# A nanobody interface with an MmcQ/YjbR family protein

The starting design is a nanobody that lies against its target, an MmcQ/YjbR family DNA-binding protein from Actinomycetes, using both its CDR loops and one face of its framework. All structures and binding effects described here are computed, and none has been measured.

Target sequence: MDEQQLQQVAHDTATALPGVTFEHRTNPNWETYKVAGKVFLLMTDLPGHAVVTVKADPRDAVALREQYEEISAGYHTDKRHWVSAAAGPGIDDTLIRGLVTDSYGLVVDKLPKTARPTTTPSDTGRTS

Starting nanobody: EVQLVESGGGLVQAGGSLRLSCVASGIDLYDSLLAWYRQPPGNERDWVATIADPSQSYADSVKGRFTVSRDNAKNTLYLQMNSLEPEDTATYYCWDIDNDIWGQGTLVTVSS

In silico complex, binder last:
Amino acid sequence: MDEQQLQQVAHDTATALPGVTFEHRTNPNWETYKVAGKVFLLMTDLPGHAVVTVKADPRDAVALREQYEEISAGYHTDKRHWVSAAAGPGIDDTLIRGLVTDSYGLVVDKLPKTARPTTTPSDTGRTS
Amino acid sequence: EVQLVESGGGLVQAGGSLRLSCVASGIDLYDSLLAWYRQPPGNERDWVATIADPSQSYADSVKGRFTVSRDNAKNTLYLQMNSLEPEDTATYYCWDIDNDIWGQGTLVTVSS
Repeated sequence: MDEQQLQQVAHDTATALPGVTFEHRTNPNWETYKVAGKVFLLMTDLPGHAVVTVKADPRDAVALREQYEEISAGYHTDKRHWVSAAAGPGIDDTLIRGLVTDSYGLVVDKLPKTARPTTTPSDTGRTS
Repeated sequence: EVQLVESGGGLVQAGGSLRLSCVASGIDLYDSLLAWYRQPPGNERDWVATIADPSQSYADSVKGRFTVSRDNAKNTLYLQMNSLEPEDTATYYCWDIDNDIWGQGTLVTVSS
């Protein structure tokens, strides 16, 4: 997987999820993806190459770093709860989609019920 | 409504010390992933330090001289800067990464 594919797969996965907003910042150069105001995906090329940084359960974070050379401790974040993926031959679309989706789920699971995004695009999710 | 406000910047001689503060209002900093960045004159913002209890991390250029900490009771992030050098001259910003909120900055000028 090359750097352009890495960033595009992460972006497309994130923006397809319910209630996602994102901002491009130019100083520093960060892409931040949020659900209910909480970040679940960060992208940058500040280390001189593209990295995709997501939340992970601490056990999964350790396992991912051990299994994949392309996965390291979260770039300028917390190494217990965040991992960074770089481009390389050991990772693919399926892995990146899973990392982004799992991070989104971790953030949503910690939100109050009233702050969680709805599953229907045109409805506020009015269920009693 | 949510704001981060930095303070404690100023003019200091090389070798001196300053402590910067970042006070949050409208949001609780408890358990947040927090960072300090700095923007030298004519340059882009560079990473300085990140804190996520119990761990901290630092840029190589400040390691051993700067210490990031927080006081949850005061809803405040700190940066203790020791052995300051002219190249530390910058506007310093705090970033609440989880909430994606930046402060407006405080200027530090280190004279020789």

Residues are numbered sequentially along each chain, without an antibody numbering scheme. In the binder's CDR3, D98 and D100 meet the target's basic residues K55, R25 and K34, while W95 rests on target W30 and L42. CDR1 and CDR2 face the target loop from H76 to H81, and the framework covers target N27 and P28. Each candidate mutates the parent, meaning the best nanobody found up to that point.

## CDR3 and the neighboring loops

The first candidate combines S55L in CDR2 with I97W in CDR3. In the parent, S55 only grazes target D78, and I97 sits loosely among target V39, L42, H76 and T77. The pair is strongly disfavored by the calculation, which finds no reliable placement for the nanobody. Tryptophan may be too large for this space, although the leucine could also contribute.

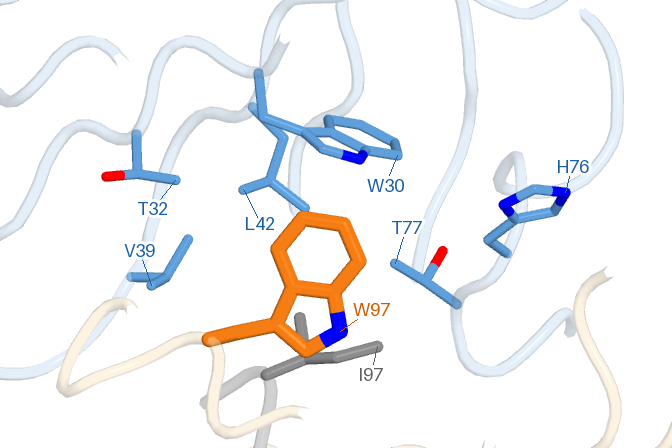
I97W near target V39, L42, H76 and T77, with the old side chain in gray, the new one in orange and target residues in blue. Each close-up shows one of several predicted models, with close polar atoms joined by dashes; only those that persist from model to model count as bonds in the text.

Candidate 2 makes L33T in CDR1 and N99W in CDR3. L33 lies against target T77, D78 and W82, while N99 hydrogen-bonds to target K38. The calculation favors this design, and both mutations are carried forward. T33 stays against target T77 and adds a hydrogen bond to W82, and W99 lies across target G37 and K38. Binder I97 also settles against target T77 and W82, while binder W102 leaves target R25. A small hydroxyl-bearing residue plausibly suits this partly polar patch, and an indole can cover a glycine and the aliphatic stem of a lysine, but the two contributions cannot be separated.

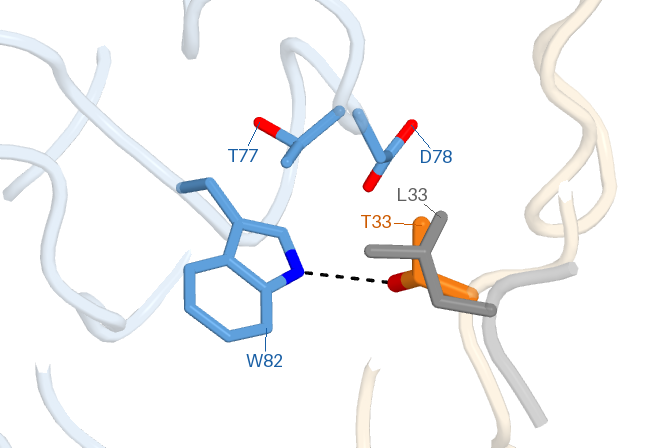
L33T beside target T77, D78 and W82.

Candidate 3 carries I97L and W99Y, altering the isoleucine on target T77 and W82 and the tryptophan on target G37 and K38. It is disfavored by the calculation. L97 keeps the isoleucine's partners and adds target L42, but Y99 covers only K38. Binder T33 loses its hydrogen bond to target W82, and binder W95 shifts from target W30 to L42. Even conservative changes of shape appear able to disturb neighboring contacts.

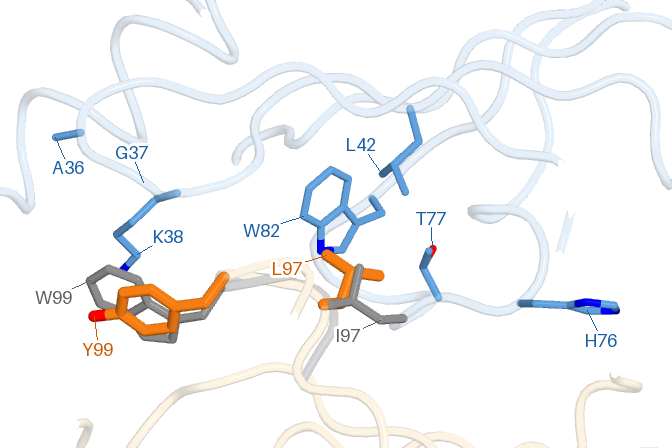
I97L and W99Y with target G37, K38, L42, T77 and W82.

In candidate 4, I97P accompanies D100N. I97 rests on target T77 and W82, while D100 forms salt bridges with target R25 and K34 and a hydrogen bond with T32. The result is strongly disfavored, and no dependable complex emerges. Asparagine removes the charge and proline restricts the backbone, so either could unsettle CDR3.

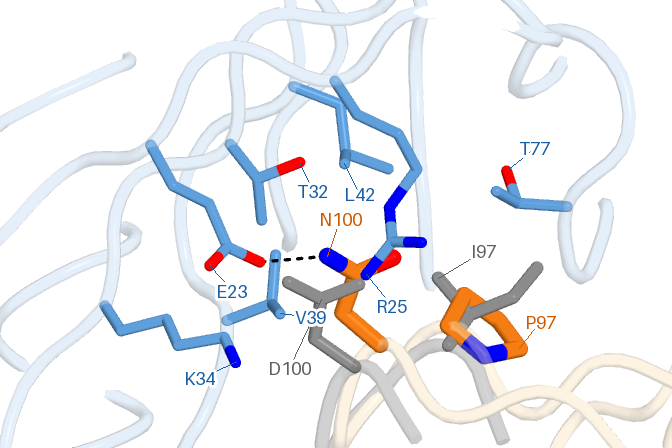
D100N and I97P near target R25, T32, K34, L42 and T77.

Candidate 5 pairs S55Y with W95E. S55 lies at the fringe of target D78 and R80, and W95 leans on target W30. The calculation disfavors the pair. Y55 gains contact with target K79 and R80, but E95 finds no lasting partner. The loss of aromatic packing probably outweighs whatever the tyrosine adds, though neither mutation is tested alone.

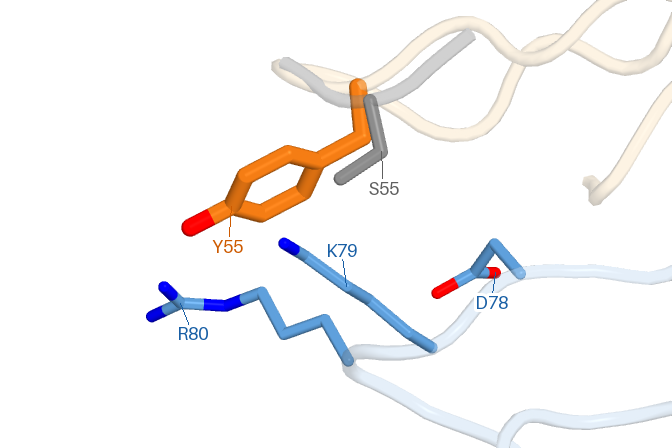
S55Y beside target D78, K79 and R80.

Candidate 6 makes only S55G, removing the side chain that brushes target D78 and R80. The calculation is essentially indifferent, and the parent is retained. G55 has no persistent contact with the target, which suggests that the serine contributes little.

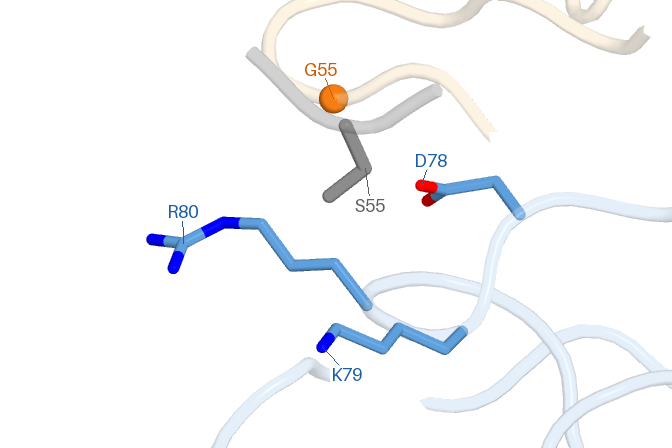
S55G beside target D78, K79 and R80.

## Along the target strands, from V39 and K55 to W82

Candidate 7 introduces D98L in CDR3. D98 pairs its backbone with that of target V39 and forms a salt bridge with target K55. This single mutation is strongly disfavored by the calculation. The backbone hydrogen bond survives, but the salt bridge disappears, as does the packing of binder I97 against target W82. Backbone pairing thus seems insufficient, and the carboxylate probably supplies much of this position's predicted contribution to binding.

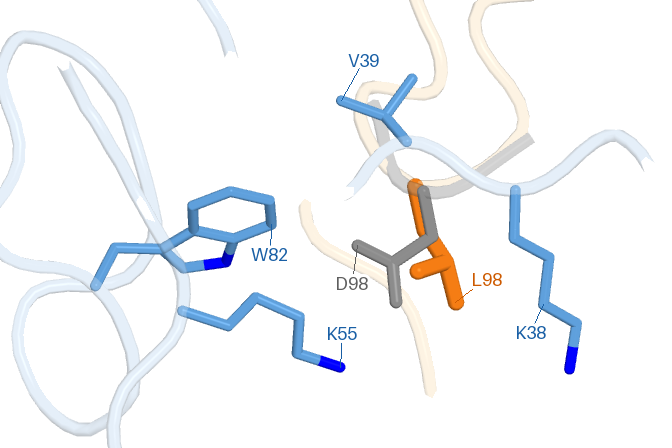
D98L with target K38, V39, K55 and W82.

D98V and D100S together make candidate 8, replacing the aspartate paired with target K55 and the one paired with target R25 and K34. The calculation strongly disfavors the design and cannot place it with confidence. A likely reason is that CDR3 no longer complements the positive charge of this surface.

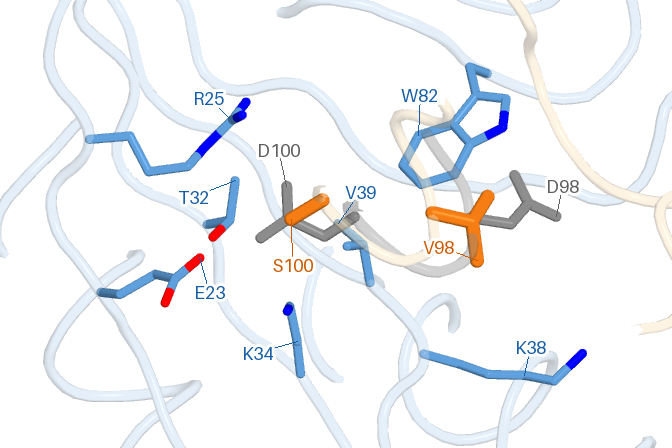
D100S and D98V near target R25, T32, K34, K38 and V39.

Candidate 9 joins D53P in CDR2 to I97D. D53 makes only glancing contact with target H81, whereas I97 is seated on target T77 and W82. The combination is strongly disfavored, and its binding mode is uncertain. Burying a carboxylate in place of a hydrocarbon is probably costly, and proline may also distort CDR2.

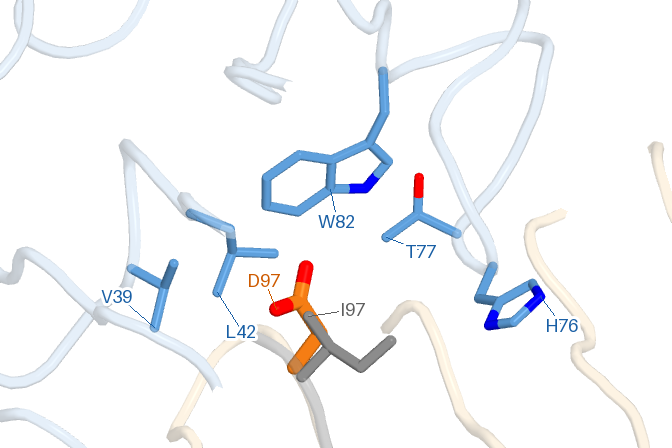
I97D, laid onto the parent's pose, among target V39, L42, H76, T77 and W82.

In candidate 10, I97S and W99Q change the residues covering target T77 and W82 and target G37 and K38, respectively. The calculation disfavors them by a wide margin. There is no trustworthy structure to inspect, but smaller, polar side chains would be expected to give up nonpolar packing on both sides of binder D98.

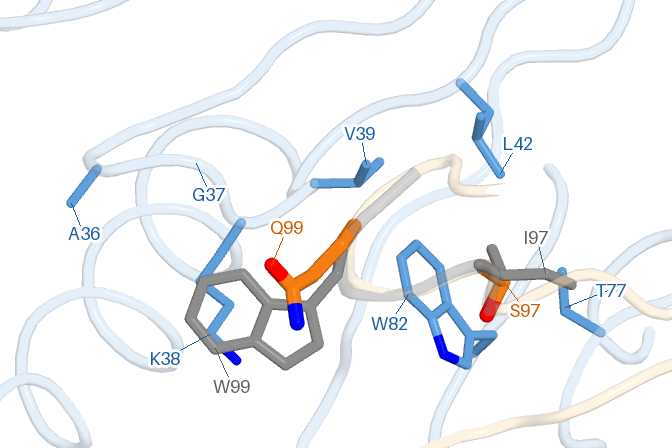
W99Q and I97S with target G37, K38, T77 and W82.

## The target's D78 loop and R25–K34 patch

Candidate 11, still built on candidate 2, makes P54G and S55D in CDR2. P54 rests against target R80, and S55 skims target D78 and R80. The pair is favored by the calculation, and this design becomes the parent. G54 has no stable target contact, but D55 lies against target D78, K79 and R80 and hydrogen-bonds to the K79 backbone. The backbone of binder D53 gains a hydrogen bond to target R80, while that of binder D100 loses one to target R25. Glycine may let CDR2 fit the target loop more closely, offsetting the like charges of binder D55 and target D78, but the gain belongs to the two mutations together.

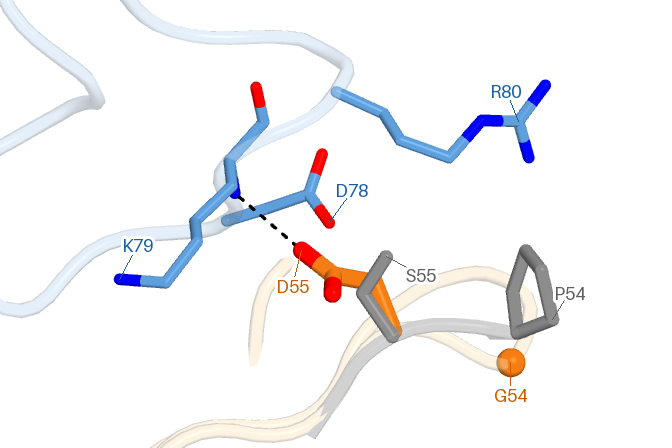
S55D and P54G beside target D78, K79 and R80.

Candidate 12 is D100L alone. In the parent, D100 bridges target R25 and K34, hydrogen-bonds to T32 and touches V39, with the acidic target residue E23 nearby. Leucine is strongly disfavored, leaving no well-defined complex. Any relief of repulsion from E23 appears small beside the cost of putting a hydrocarbon among charged and polar groups.

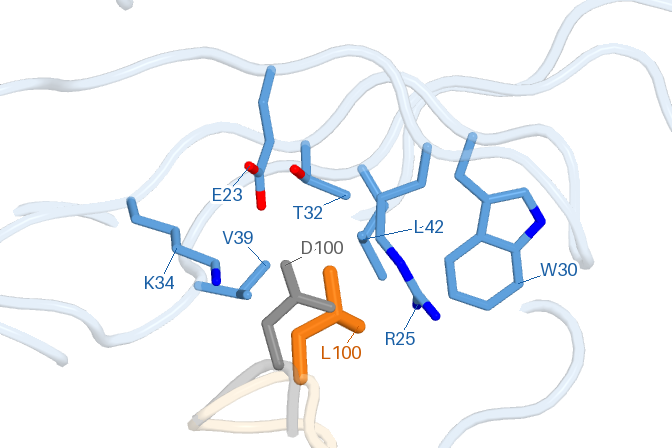
D100L among target E23, R25, T32, K34 and V39.

Candidate 13 makes D100S, changing the same aspartate between target R25 and K34. The calculation disfavors it, though less severely than leucine. S100 retains only faint contact with target R25, T32, K34 and V39. A small polar residue seems easier to accommodate here, yet it cannot replace the salt bridges.

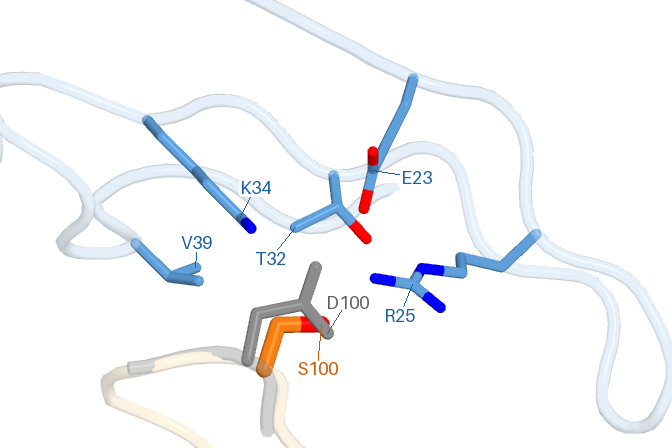
D100S among target E23, R25, T32, K34 and V39.

## Around target T77, D78 and W82

Candidate 14 alters CDR1 with D31Y and the reversion T33L. In this parent, D31 forms a salt bridge with target K110, and T33 touches target T77 and hydrogen-bonds to W82. The design is disfavored by the calculation. Y31 makes no sustained contact, and L33 regains its original packing without the hydrogen bond. Elsewhere, binder W95 and I97 gain target L42 and binder Y37 bonds to target W30, but I97 leaves target T77 and CDR2 loses its hydrogen bonds to target K79 and R80. The lost polar interactions may outweigh the gains, although neither mutation can be singled out.

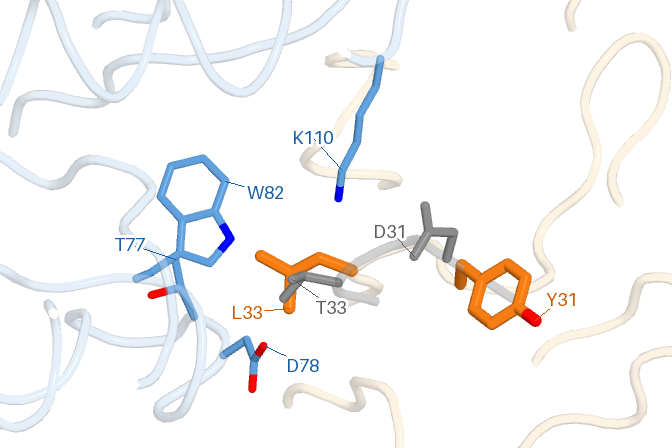
T33L and D31Y with target T77, D78, W82 and K110.

Candidate 15 combines S57K in CDR2 with I97R. S57 scarcely reaches target T77, while I97 sits against both T77 and W82. The calculation strongly disfavors the pair. K57 nevertheless hydrogen-bonds to the backbone of target G74 and T77, R97 keeps the isoleucine's partners, and binder D53 loses its backbone bond to target R80. These contacts do not explain so large a penalty; the cost of partly burying arginine's charge is one possibility.

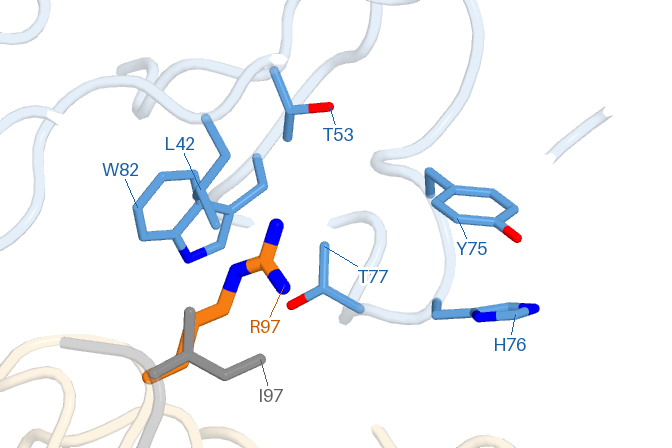
I97R among target L42, T53, Y75, H76, T77 and W82.

With I97Y and D100Y, candidate 16 replaces both the isoleucine on target T77 and W82 and the aspartate bridging target R25 and K34. It is strongly disfavored, and the nanobody's position is unresolved. Losing the aspartate is probably part of the cause, given the single mutations at that position, and the two rings may also crowd the interface.

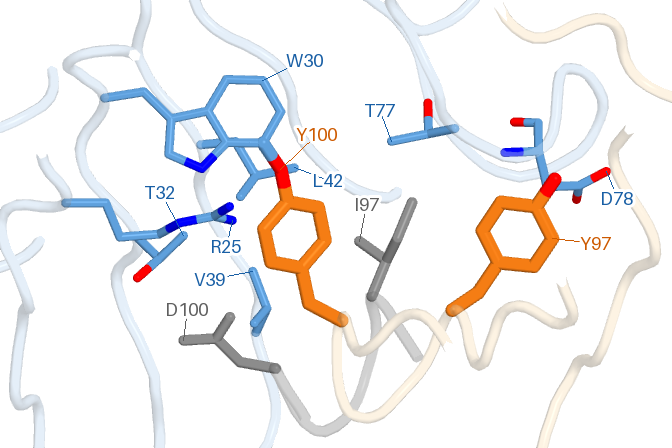
D100Y and I97Y near target R25, W30, T32, V39, L42 and T77.

Candidate 17 makes A52G in CDR2, where the alanine lies against target D78. The mutation is favored by the calculation and is kept. G52 itself hardly contacts D78, but the backbone of neighboring binder D53 now hydrogen-bonds to it. Hydrogen bonds also return between binder Y37 and target W30 and between the binder D100 backbone and target R25. Removing the methyl group plausibly gives the main chain room or freedom to settle, with effects that spread across the interface.

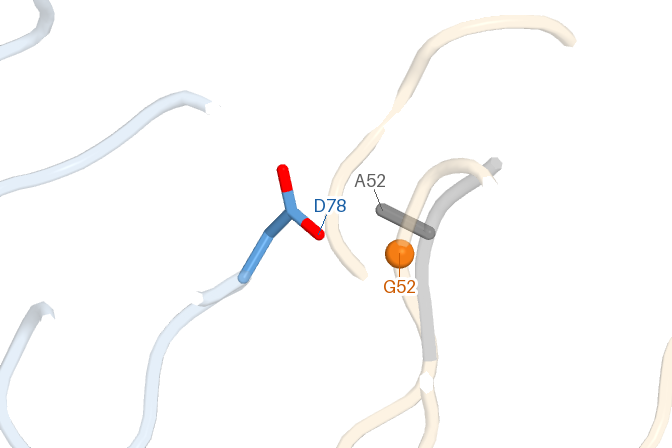
A52G beside target D78.

## What the target asks of a binder

Candidate 17 is the best design overall. It carries L33T, A52G, P54G, S55D and N99W, and the calculation strongly favors it over the starting nanobody, with a confidently predicted interface.

Final nanobody: EVQLVESGGGLVQAGGSLRLSCVASGIDLYDSTLAWYRQPPGNERDWVATIGDGDQSYADSVKGRFTVSRDNAKNTLYLQMNSLEPEDTATYYCWDIDWDIWGQGTLVTVSS

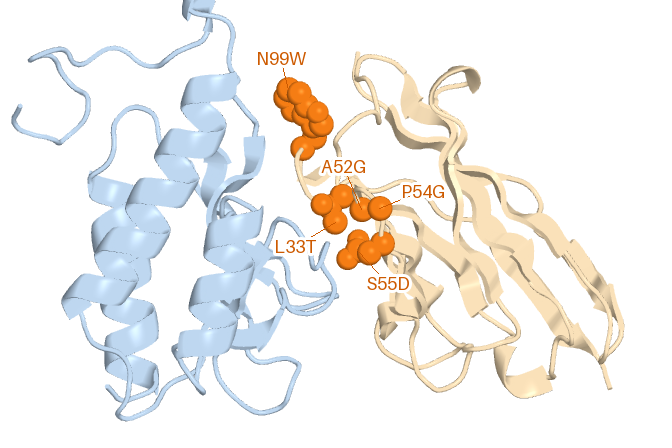
The whole final complex, with the target in pale blue, the binder in pale orange and the side chains that differ from the start as orange spheres.

The predictions favor a CDR3 that interleaves acidic and nonpolar side chains. Aspartate at binder position 98 meets target K55, and aspartate at 100 meets target R25, K34 and T32; single mutations support both. The preferred designs also have tryptophan at 95 against target W30, isoleucine at 97 against target T77 and W82, and tryptophan at 99 over target G37 and K38, although that evidence comes from paired mutations.

Near the target loop from H76 to H81, the predictions favor small residues and hydrogen bonding: glycine at binder position 52 and, on paired evidence, threonine at 33, glycine at 54 and aspartate at 55. Binder Y37, Q39, R45, W47, T50 and W102 complete the modelled interface, but their tolerance of mutation is untested.

The predictions argue against removing either of the aspartates at 98 and 100, against trading the CDR3 tryptophans for polar residues, and against placing a charged, polar, aromatic or proline residue at 97. Added contacts alone are a poor guide, since several disfavored candidates gain them, while removing a single methyl group improves predicted binding.